# Nanobody design against a bacterial DUF4326 protein

A tryptophan on a helix is the landmark of this site on a bacterial DUF4326 domain-containing protein. The surface runs from that helix, past a leucine and a proline, to an acidic C-terminal tail. All structures and binding outcomes described here come from computation, not experiment.

Target sequence: MPERVQLSRRRGYRKPEGAVVVARPSRWGNPFTVEEFGRHEAVRRYEQMIRWKLGDDPTLLDPLRGKDLACWCPFDGEPCHADVLLKLASEGETDD

Starting nanobody: QVQLQESGGGLVQAGGSLRLSCAASGSTSRIRNMGWYRQAPGKEREQVAGILSPDMTLYADSVKGRFTISRDNDTVYLQMNSLKPEDTAVYYCAALYARKSGPPRYVNYWGQGTQVTVSS

Predicted complex (target, then binder):
């Protein structure tokens, strides 16, 4: 099952092979900053944006299906835009 | 398979109102978004309103404050107030459907379209 993985600035770090970086400046980055909106609102706005874009292009998330998604967000129990992408990219695989 | 049936289009004077309806049938439990799109002659189809999840609605800037999308079970409505000649278009209902298998995972099902004409 695809998972979020954390990027690191440690010397020698390499992201897992096959993981897709979803942090800025990649096309998957969240343009709604935590500084401006706070953690929860930034992610909520991201979900609105992605769901609207899915209406315009239903294939938007196909490149992410089955891929681990790498971002800087810590594993602290708070929302992350990568979790939005994981949820939507796998939508319906387990729900029926 | 999902089928969509639109209704409520017509001719109206500028400043007037219309209410569009879209009834969905078939495998509706897999619908993730429903929305309204429009296409004027010579222009690309554009999304004007969407119900993106049970409590998430969004609008194009050109209709914000004038159009309201709402849902009752498998029927979606678009209340269009303060209509302008620029709103003249064929309006389409669309349902974003999550397939169980294979790419593409999502597809849109579309209604046939209903003409809205706003005269000055």
């Amino acid at each position: 099952m695809p998972e979020r993985v954390q990027l690191s600035r440690r010397r020698g770090y390499r992201k897992p092979e096959g993981a897709v970086v979803v942090a800025r400046p990649s096309r998957w980055g969240n343009p709604f900053t935590v500084e401006e909106f706070g953690r929860h609102e930034a992610v909520r706005r991201y979900e609105q944006m992605i769901r609207w874009k899915l209406g315009d292009d239903p294939t938007l998330l196909d490149p992410l299906r089955g891929k681990d998604l790498a971002c800087w967000c810590p594993f602290d129990g708070e929302p992350c835009h990568a979790d939005v992408l994981l949820k939507l990219a796998s939508e319906g695989e387990t729900d029926d | 398979q999902v089928q969509l049936q639109e209704s409520g289009g017509g001719l109206v004077q500028a400043g007037g109102s219309l209410r569009l309806s879209c009834a969905a049938s078939g495998s509706t439990s897999r619908i993730r978004n429903m929305g309204w799109y429009r296409q004027a002659p010579g222009k690309e189809r554009e999304q004007v309103a969407g119900i993106l999840s049970p409590d998430m609605t969004l609008y194009a800037d050109s209709v914000k404050g004038r159009f309201t999308i709402s849902r009752d079970n498998d029927t979606v409505y678009l209340q269009m107030n303060s209509l302008k000649p620029e709103d003249t278009a064929v309006y389409y209902c669309a349902a974003l459907y999550a397939r169980k298998s294979g790419p593409p995972r999502y597809v849109n099902y579309w209604g046939q379209g209903t003409q809205v004409t706003v005269s000055s």

Residues are numbered sequentially along each chain, with no antibody numbering scheme, and belong to the nanobody unless marked as the target's. Each trial modifies the baseline, the best design so far, and is compared with it.

## 1. Positions 104 and 106 in CDR3

With p.Pro104Arg + p.Tyr106Arg, predicted affinity is about the same, so the baseline stands. Arg104 rests against target Thr59, which proline only grazed. Arg106 gives up tyrosine's contact with target Leu54, keeps target Pro58, and adds a hydrogen bond to the target Glu91 backbone. Arg32 loses its salt bridge to that glutamate, so gains and losses may cancel.

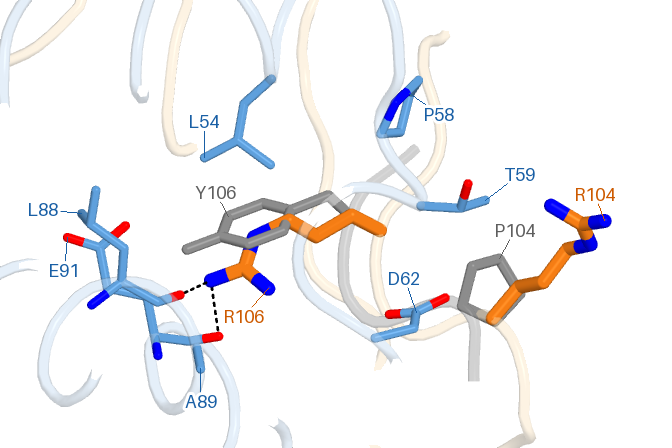
The p.Pro104Arg + p.Tyr106Arg replacements near target Pro58, Thr59 and Glu91, with old side chains gray, new ones orange and target residues blue. These views use one predicted model apiece and draw its polar contacts as dashes; only those that persist from model to model count as bonds in the text.

## 2. Position 30 in CDR1

Computed binding goes down with p.Arg30Ile, which is dropped. Arginine forms a salt bridge with target Asp96 and a hydrogen bond to the target Gly92 backbone. Isoleucine can make neither and merely brushes target Asp95, suggesting that the acidic tail needs a charged partner here.

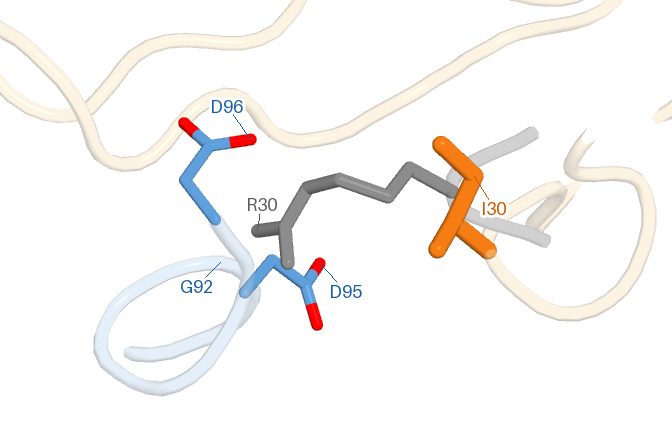
The p.Arg30Ile replacement beside target Gly92, Asp95 and Asp96.

## 3. Position 100 in CDR3

The p.Lys100Arg design ranks level with the baseline and is not adopted. Both side chains form a salt bridge with target Asp96, so either positive group appears to serve.

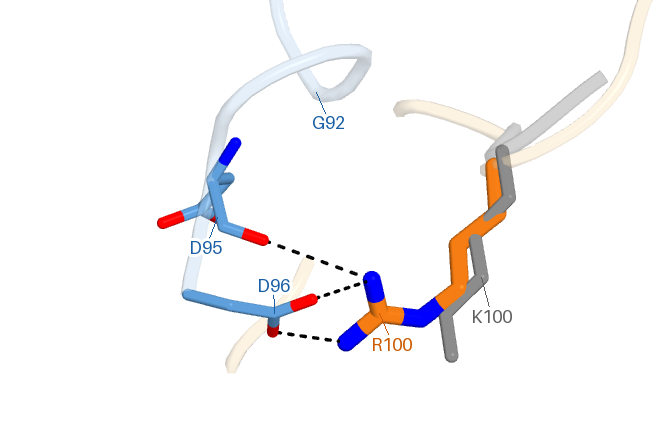
The p.Lys100Arg replacement near target Asp95 and Asp96.

## 4. Position 56 in CDR2

For p.Met56Leu, computed binding holds steady, and methionine stays. It lies against target Glu47 and Gln48, whereas the shorter leucine reaches only Gln48. The lost contact seems to matter little.

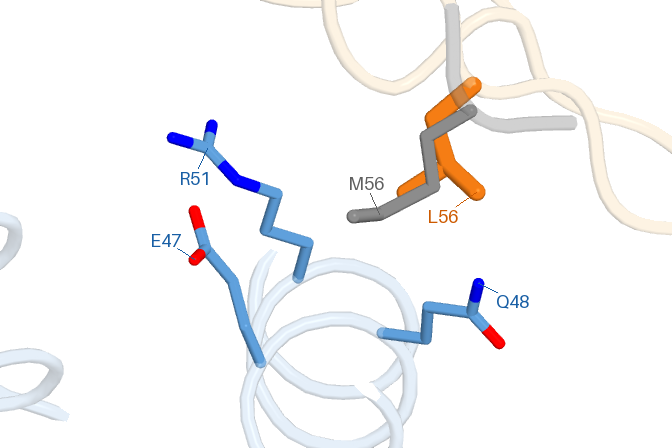
The p.Met56Leu replacement next to target Glu47 and Gln48.

## 5. Position 58 in CDR2 and 96 in CDR3

Combining p.Leu58Phe + p.Leu96Ile leaves predicted affinity essentially unchanged, and neither is kept. Position 58 still touches target Trp52 but trades the target's Gln48 for its Arg51. Position 96 keeps target Leu54 and shifts from the target's Pro58 to its Gly55. Both side chains remain hydrophobic, which may offset Leu52 losing several contacts with the helix.

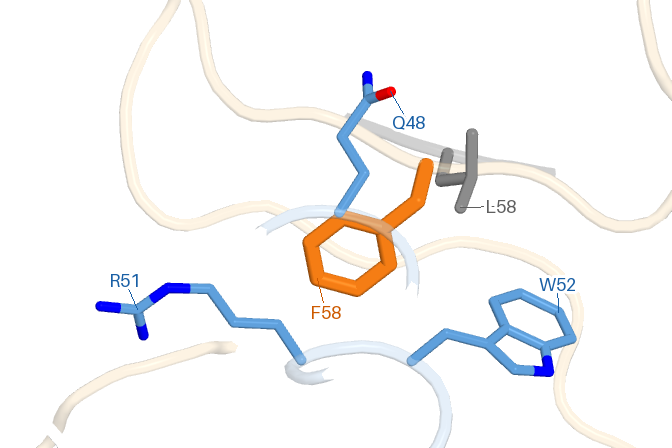
The p.Leu58Phe replacement among target Gln48, Arg51 and Trp52.

## 6. Positions 53 and 56 in CDR2

The p.Ser53Val + p.Met56Gln design is expected to bind about as well as the baseline, which remains. Valine, like serine, hardly meets target Arg51. Glutamine reduces methionine's contacts to a light touch on target Gln48, again suggesting that those contacts are dispensable.

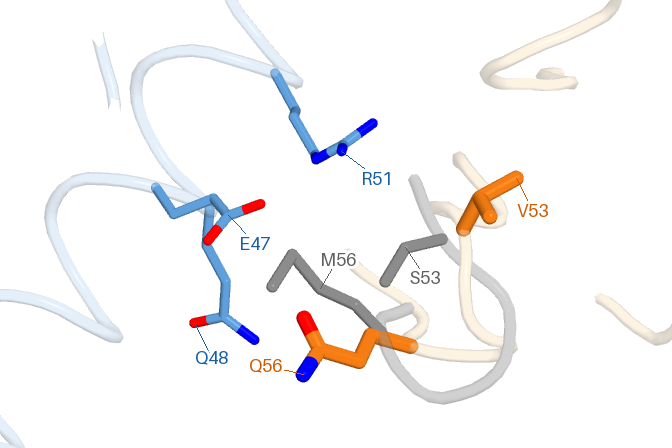
The p.Ser53Val + p.Met56Gln replacements near target Glu47, Gln48 and Arg51.

## 7. Positions 96 and 104 in CDR3

Predicted affinity decreases sharply with p.Leu96Phe + p.Pro104Gly, and the pair is rejected. No reliable complex emerges, so the new contacts are unknown. A ring may crowd the space leucine fills against target Leu54 and Pro58, or glycine may loosen a loop that proline stiffened. This trial cannot separate the two.

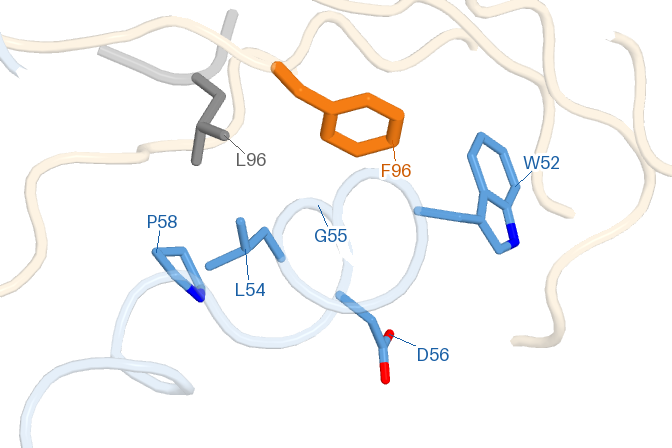
The p.Leu96Phe replacement with target Leu54, Gly55 and Pro58.

## 8. Positions 98 and 100 in CDR3

Together, p.Ala98Ile + p.Lys100Arg are predicted to improve binding, and both enter the baseline. Isoleucine presses against target Glu91, which alanine scarcely reached. Arg100 swaps lysine's salt bridge with target Asp96 for a hydrogen bond to that residue's backbone, while Arg32 gains a salt bridge to target Asp95.

Since p.Lys100Arg alone is neutral, the larger side chain at 98 is the likelier cause, perhaps by covering the glutamate's nonpolar stem. It may still depend on Arg100.

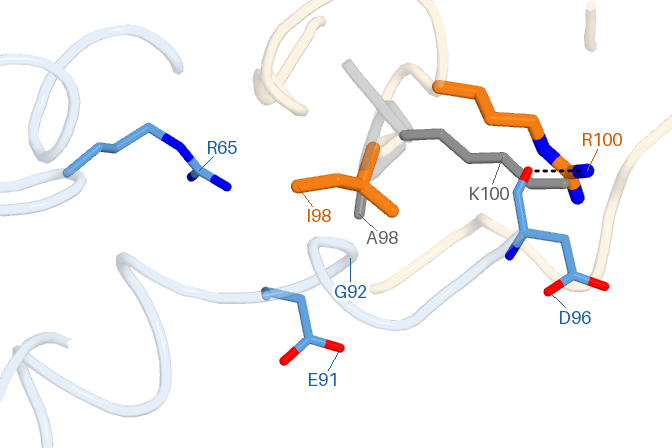
The p.Ala98Ile + p.Lys100Arg replacements near target Glu91 and Asp96.

## 9. Position 58 in CDR2

Removing a side chain with p.Leu58Gly makes no clear difference to computed binding, and leucine is retained. Its contacts with target Gln48 and Trp52 nearly vanish. Possibly in compensation, the Thr57 backbone hydrogen bonds to target Gln48 and Ser53 settles against target Arg51.

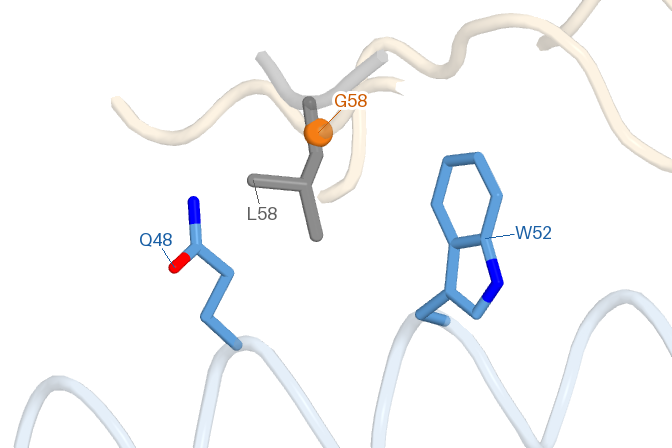
The p.Leu58Gly replacement facing target Gln48 and Trp52.

## 10. Position 96 in CDR3

The p.Leu96Tyr design ranks far worse and is discarded. Leucine's contacts with target Leu54 and Pro58 give way to a complex too uncertain to interpret. With the phenylalanine and isoleucine variants, this suggests room for a compact aliphatic side chain but not an aromatic ring.

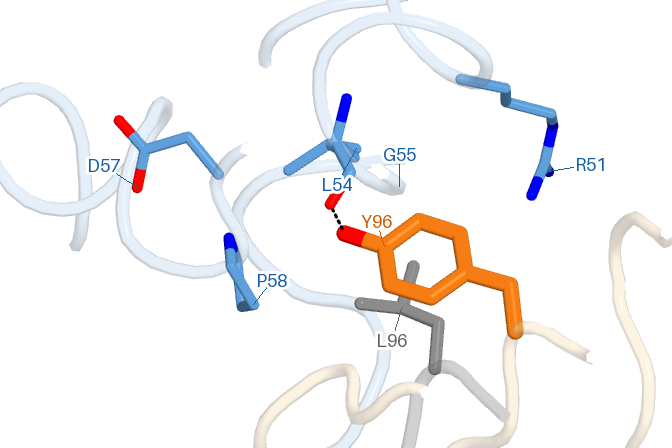
The p.Leu96Tyr replacement with target Leu54, Gly55 and Pro58.

## 11. Position 32 in CDR1 and 56 in CDR2

With p.Arg32His + p.Met56His, computed binding goes down steeply, so the baseline stands. Arg32 supplied salt bridges to target Glu91 and Asp95, and Met56 lay along target Glu47, Gln48 and Arg51. Histidine is shorter than arginine and mostly uncharged, and stiffer than methionine. Without a dependable structure, neither replacement can be singled out.

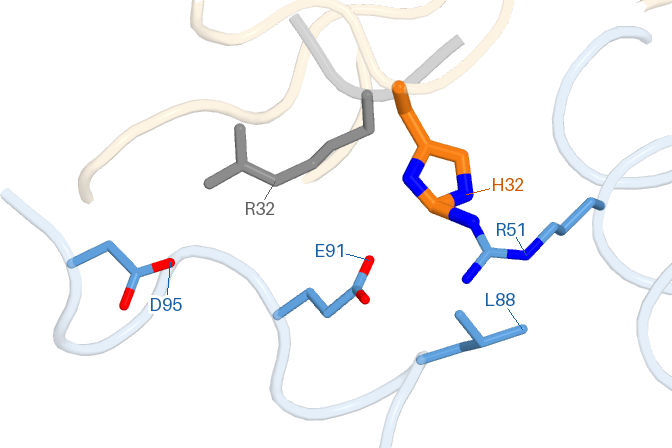
The p.Arg32His replacement near target Arg51, Glu91 and Asp95.

## 12. Position 56 in CDR2 and 106 in CDR3

A much weaker binder is expected from p.Met56Ile + p.Tyr106Lys, and neither is carried forward. The binder's placement becomes uncertain. Lysine removes a ring that touched target Leu54, Pro58 and Glu91, while isoleucine adds a branch close to the CDR2 backbone. Arg106, Leu56 and Gln56 were tolerated earlier, so simply losing tyrosine or methionine is an incomplete explanation.

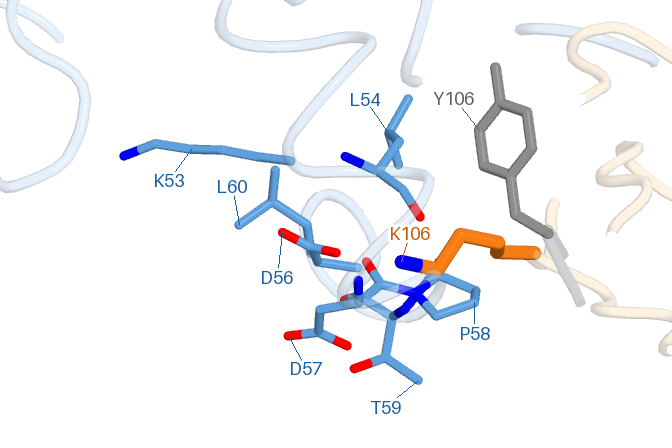
The p.Tyr106Lys replacement near target Leu54 and Pro58, with the variant laid onto the earlier design's pose.

## 13. Position 32 in CDR1

On its own, p.Arg32His leaves predicted affinity about where it was and is not adopted. Histidine loses the salt bridges but stays against target Glu91 and hydrogen bonds to target Arg51. The drop in trial 11 therefore probably reflects His56 or the two histidines together.

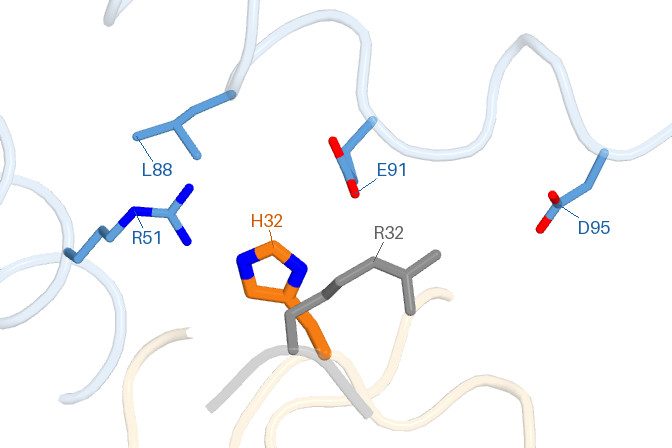
The p.Arg32His replacement with target Arg51, Glu91 and Asp95.

## 14. Position 53 in CDR2

The ranking hardly moves with p.Ser53Tyr, so serine stays. Tyrosine turns a glancing contact with target Arg51 into a close one and hydrogen bonds to it through its own backbone. Leu52 and Met56 lose interactions with that arginine, so contacts appear to be redistributed rather than added.

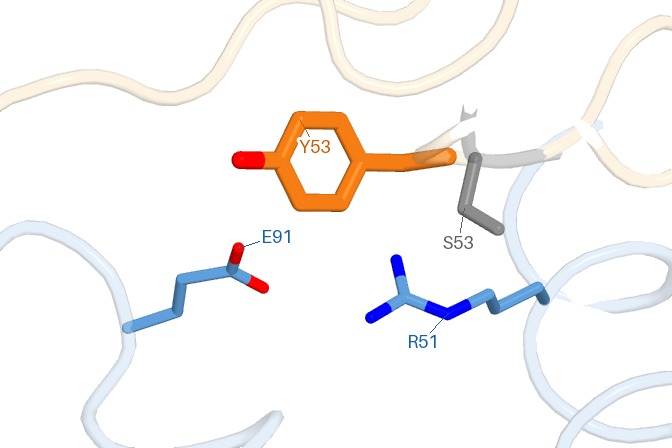
The p.Ser53Tyr replacement near target Arg51 and Glu91.

## 15. Position 58 in CDR2

The isomer swap p.Leu58Ile is predicted to impair binding and is rejected. Isoleucine still touches target Gln48 and Trp52, but Leu52 loses its contact with target Trp52 and its backbone hydrogen bond to target Arg51. Branching near the backbone may shift CDR2, a feature the tolerated glycine and phenylalanine lack. However, Leu52 suffers the same losses harmlessly in trials 5 and 6, so the contacts do not settle the cause.

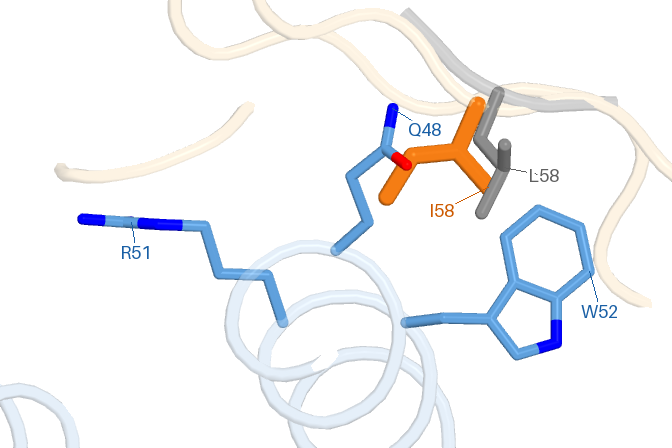
The p.Leu58Ile replacement among target Gln48, Arg51 and Trp52.

## 16. Position 53 in CDR2 and 107 in CDR3

Predicted affinity decreases with p.Ser53Asn + p.Val107Leu, and both are dropped. Asparagine has no consistent target partner, and leucine only skims target Pro58, as valine did. Leu52 again loosens from the helix and Tyr37 loses some contact with target Gly55. The effect may be indirect and cannot be assigned to either replacement.

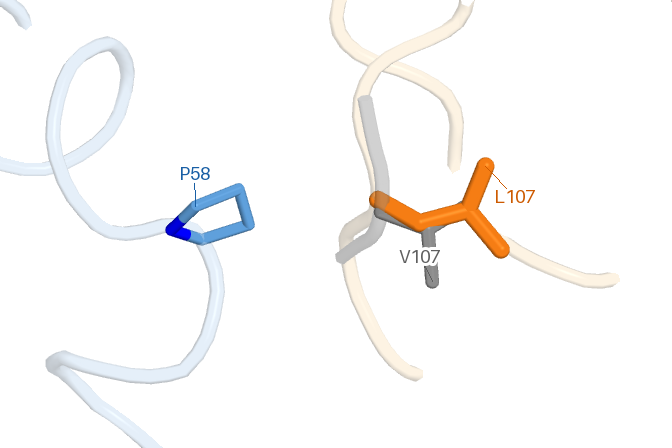
The p.Val107Leu replacement beside target Pro58.

## 17. Position 33 in CDR1

Computed binding goes up with p.Asn33Gln, which joins the baseline. Glutamine preserves asparagine's hydrogen bond to the target Arg51 backbone and also lies against that residue. Its extra methylene plausibly adds contact while keeping the amide in reach, even as Met56 withdraws from the same arginine.

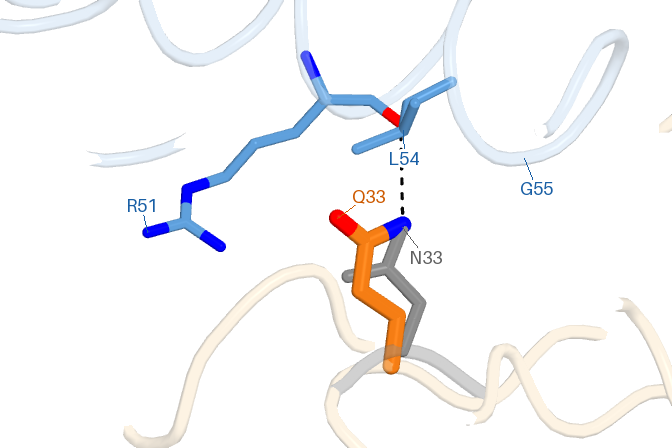
The p.Asn33Gln replacement near target Arg51, Leu54 and Gly55.

## 18. Position 103 in CDR3

The p.Pro103Arg design ranks alongside the baseline and is not kept. Proline has no stable target contact, and arginine only grazes target Asp62 and Arg65. The new charge forms no salt bridge, which may explain its lack of effect.

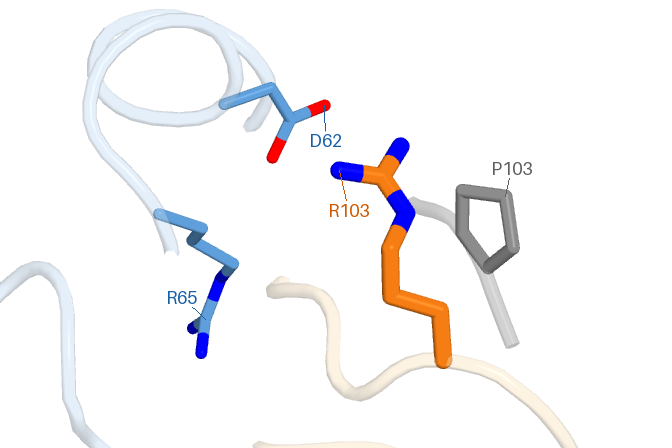
The p.Pro103Arg replacement near target Asp62 and Arg65, with the old binder laid onto the new pose.

## What the predictions favor

The best design, from trial 17, carries p.Asn33Gln + p.Ala98Ile + p.Lys100Arg. It ranks better than the start, and its interface is predicted with confidence.

Final nanobody: QVQLQESGGGLVQAGGSLRLSCAASGSTSRIRQMGWYRQAPGKEREQVAGILSPDMTLYADSVKGRFTISRDNDTVYLQMNSLKPEDTAVYYCAALYIRRSGPPRYVNYWGQGTQVTVSS

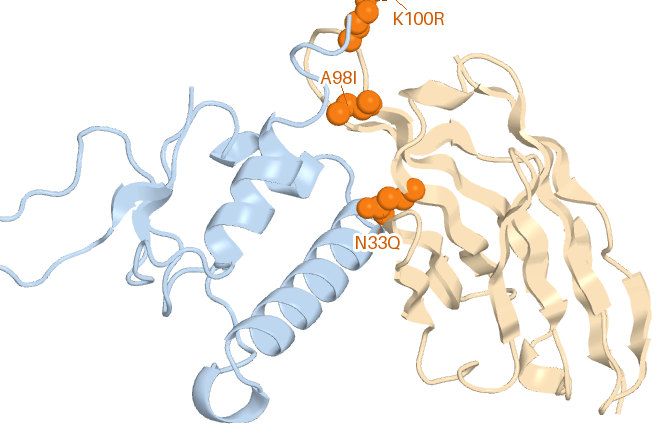
The final complex, with the target pale blue, the nanobody pale orange and side chains that differ from the start shown as orange spheres.

Along the helix, the predictions favor glutamine at 33 for target Arg51, with Leu52, Leu58 and framework Gln47 around target Trp52. Tyr37 and Asn108 hydrogen bond to the target Gly55 backbone. Gln47, Leu52, Tyr37 and Asn108 are never varied, so their importance is inferred from structure alone.

The target's Leu54 and Pro58 suit a compact aliphatic residue at 96, with Tyr106 alongside. Toward the tail, the modelled interface favors isoleucine at 98 against target Glu91 and positive side chains at 30 and 100 for target Asp95 and Asp96. Position 32 accepts arginine or histidine.

The predictions argue against aromatic rings at 96 and isoleucine at 30 or 58. Histidine or isoleucine at 56, Asn53, Gly104, Lys106 and Leu107 warrant caution, although each appears only in a pair that ranks worse.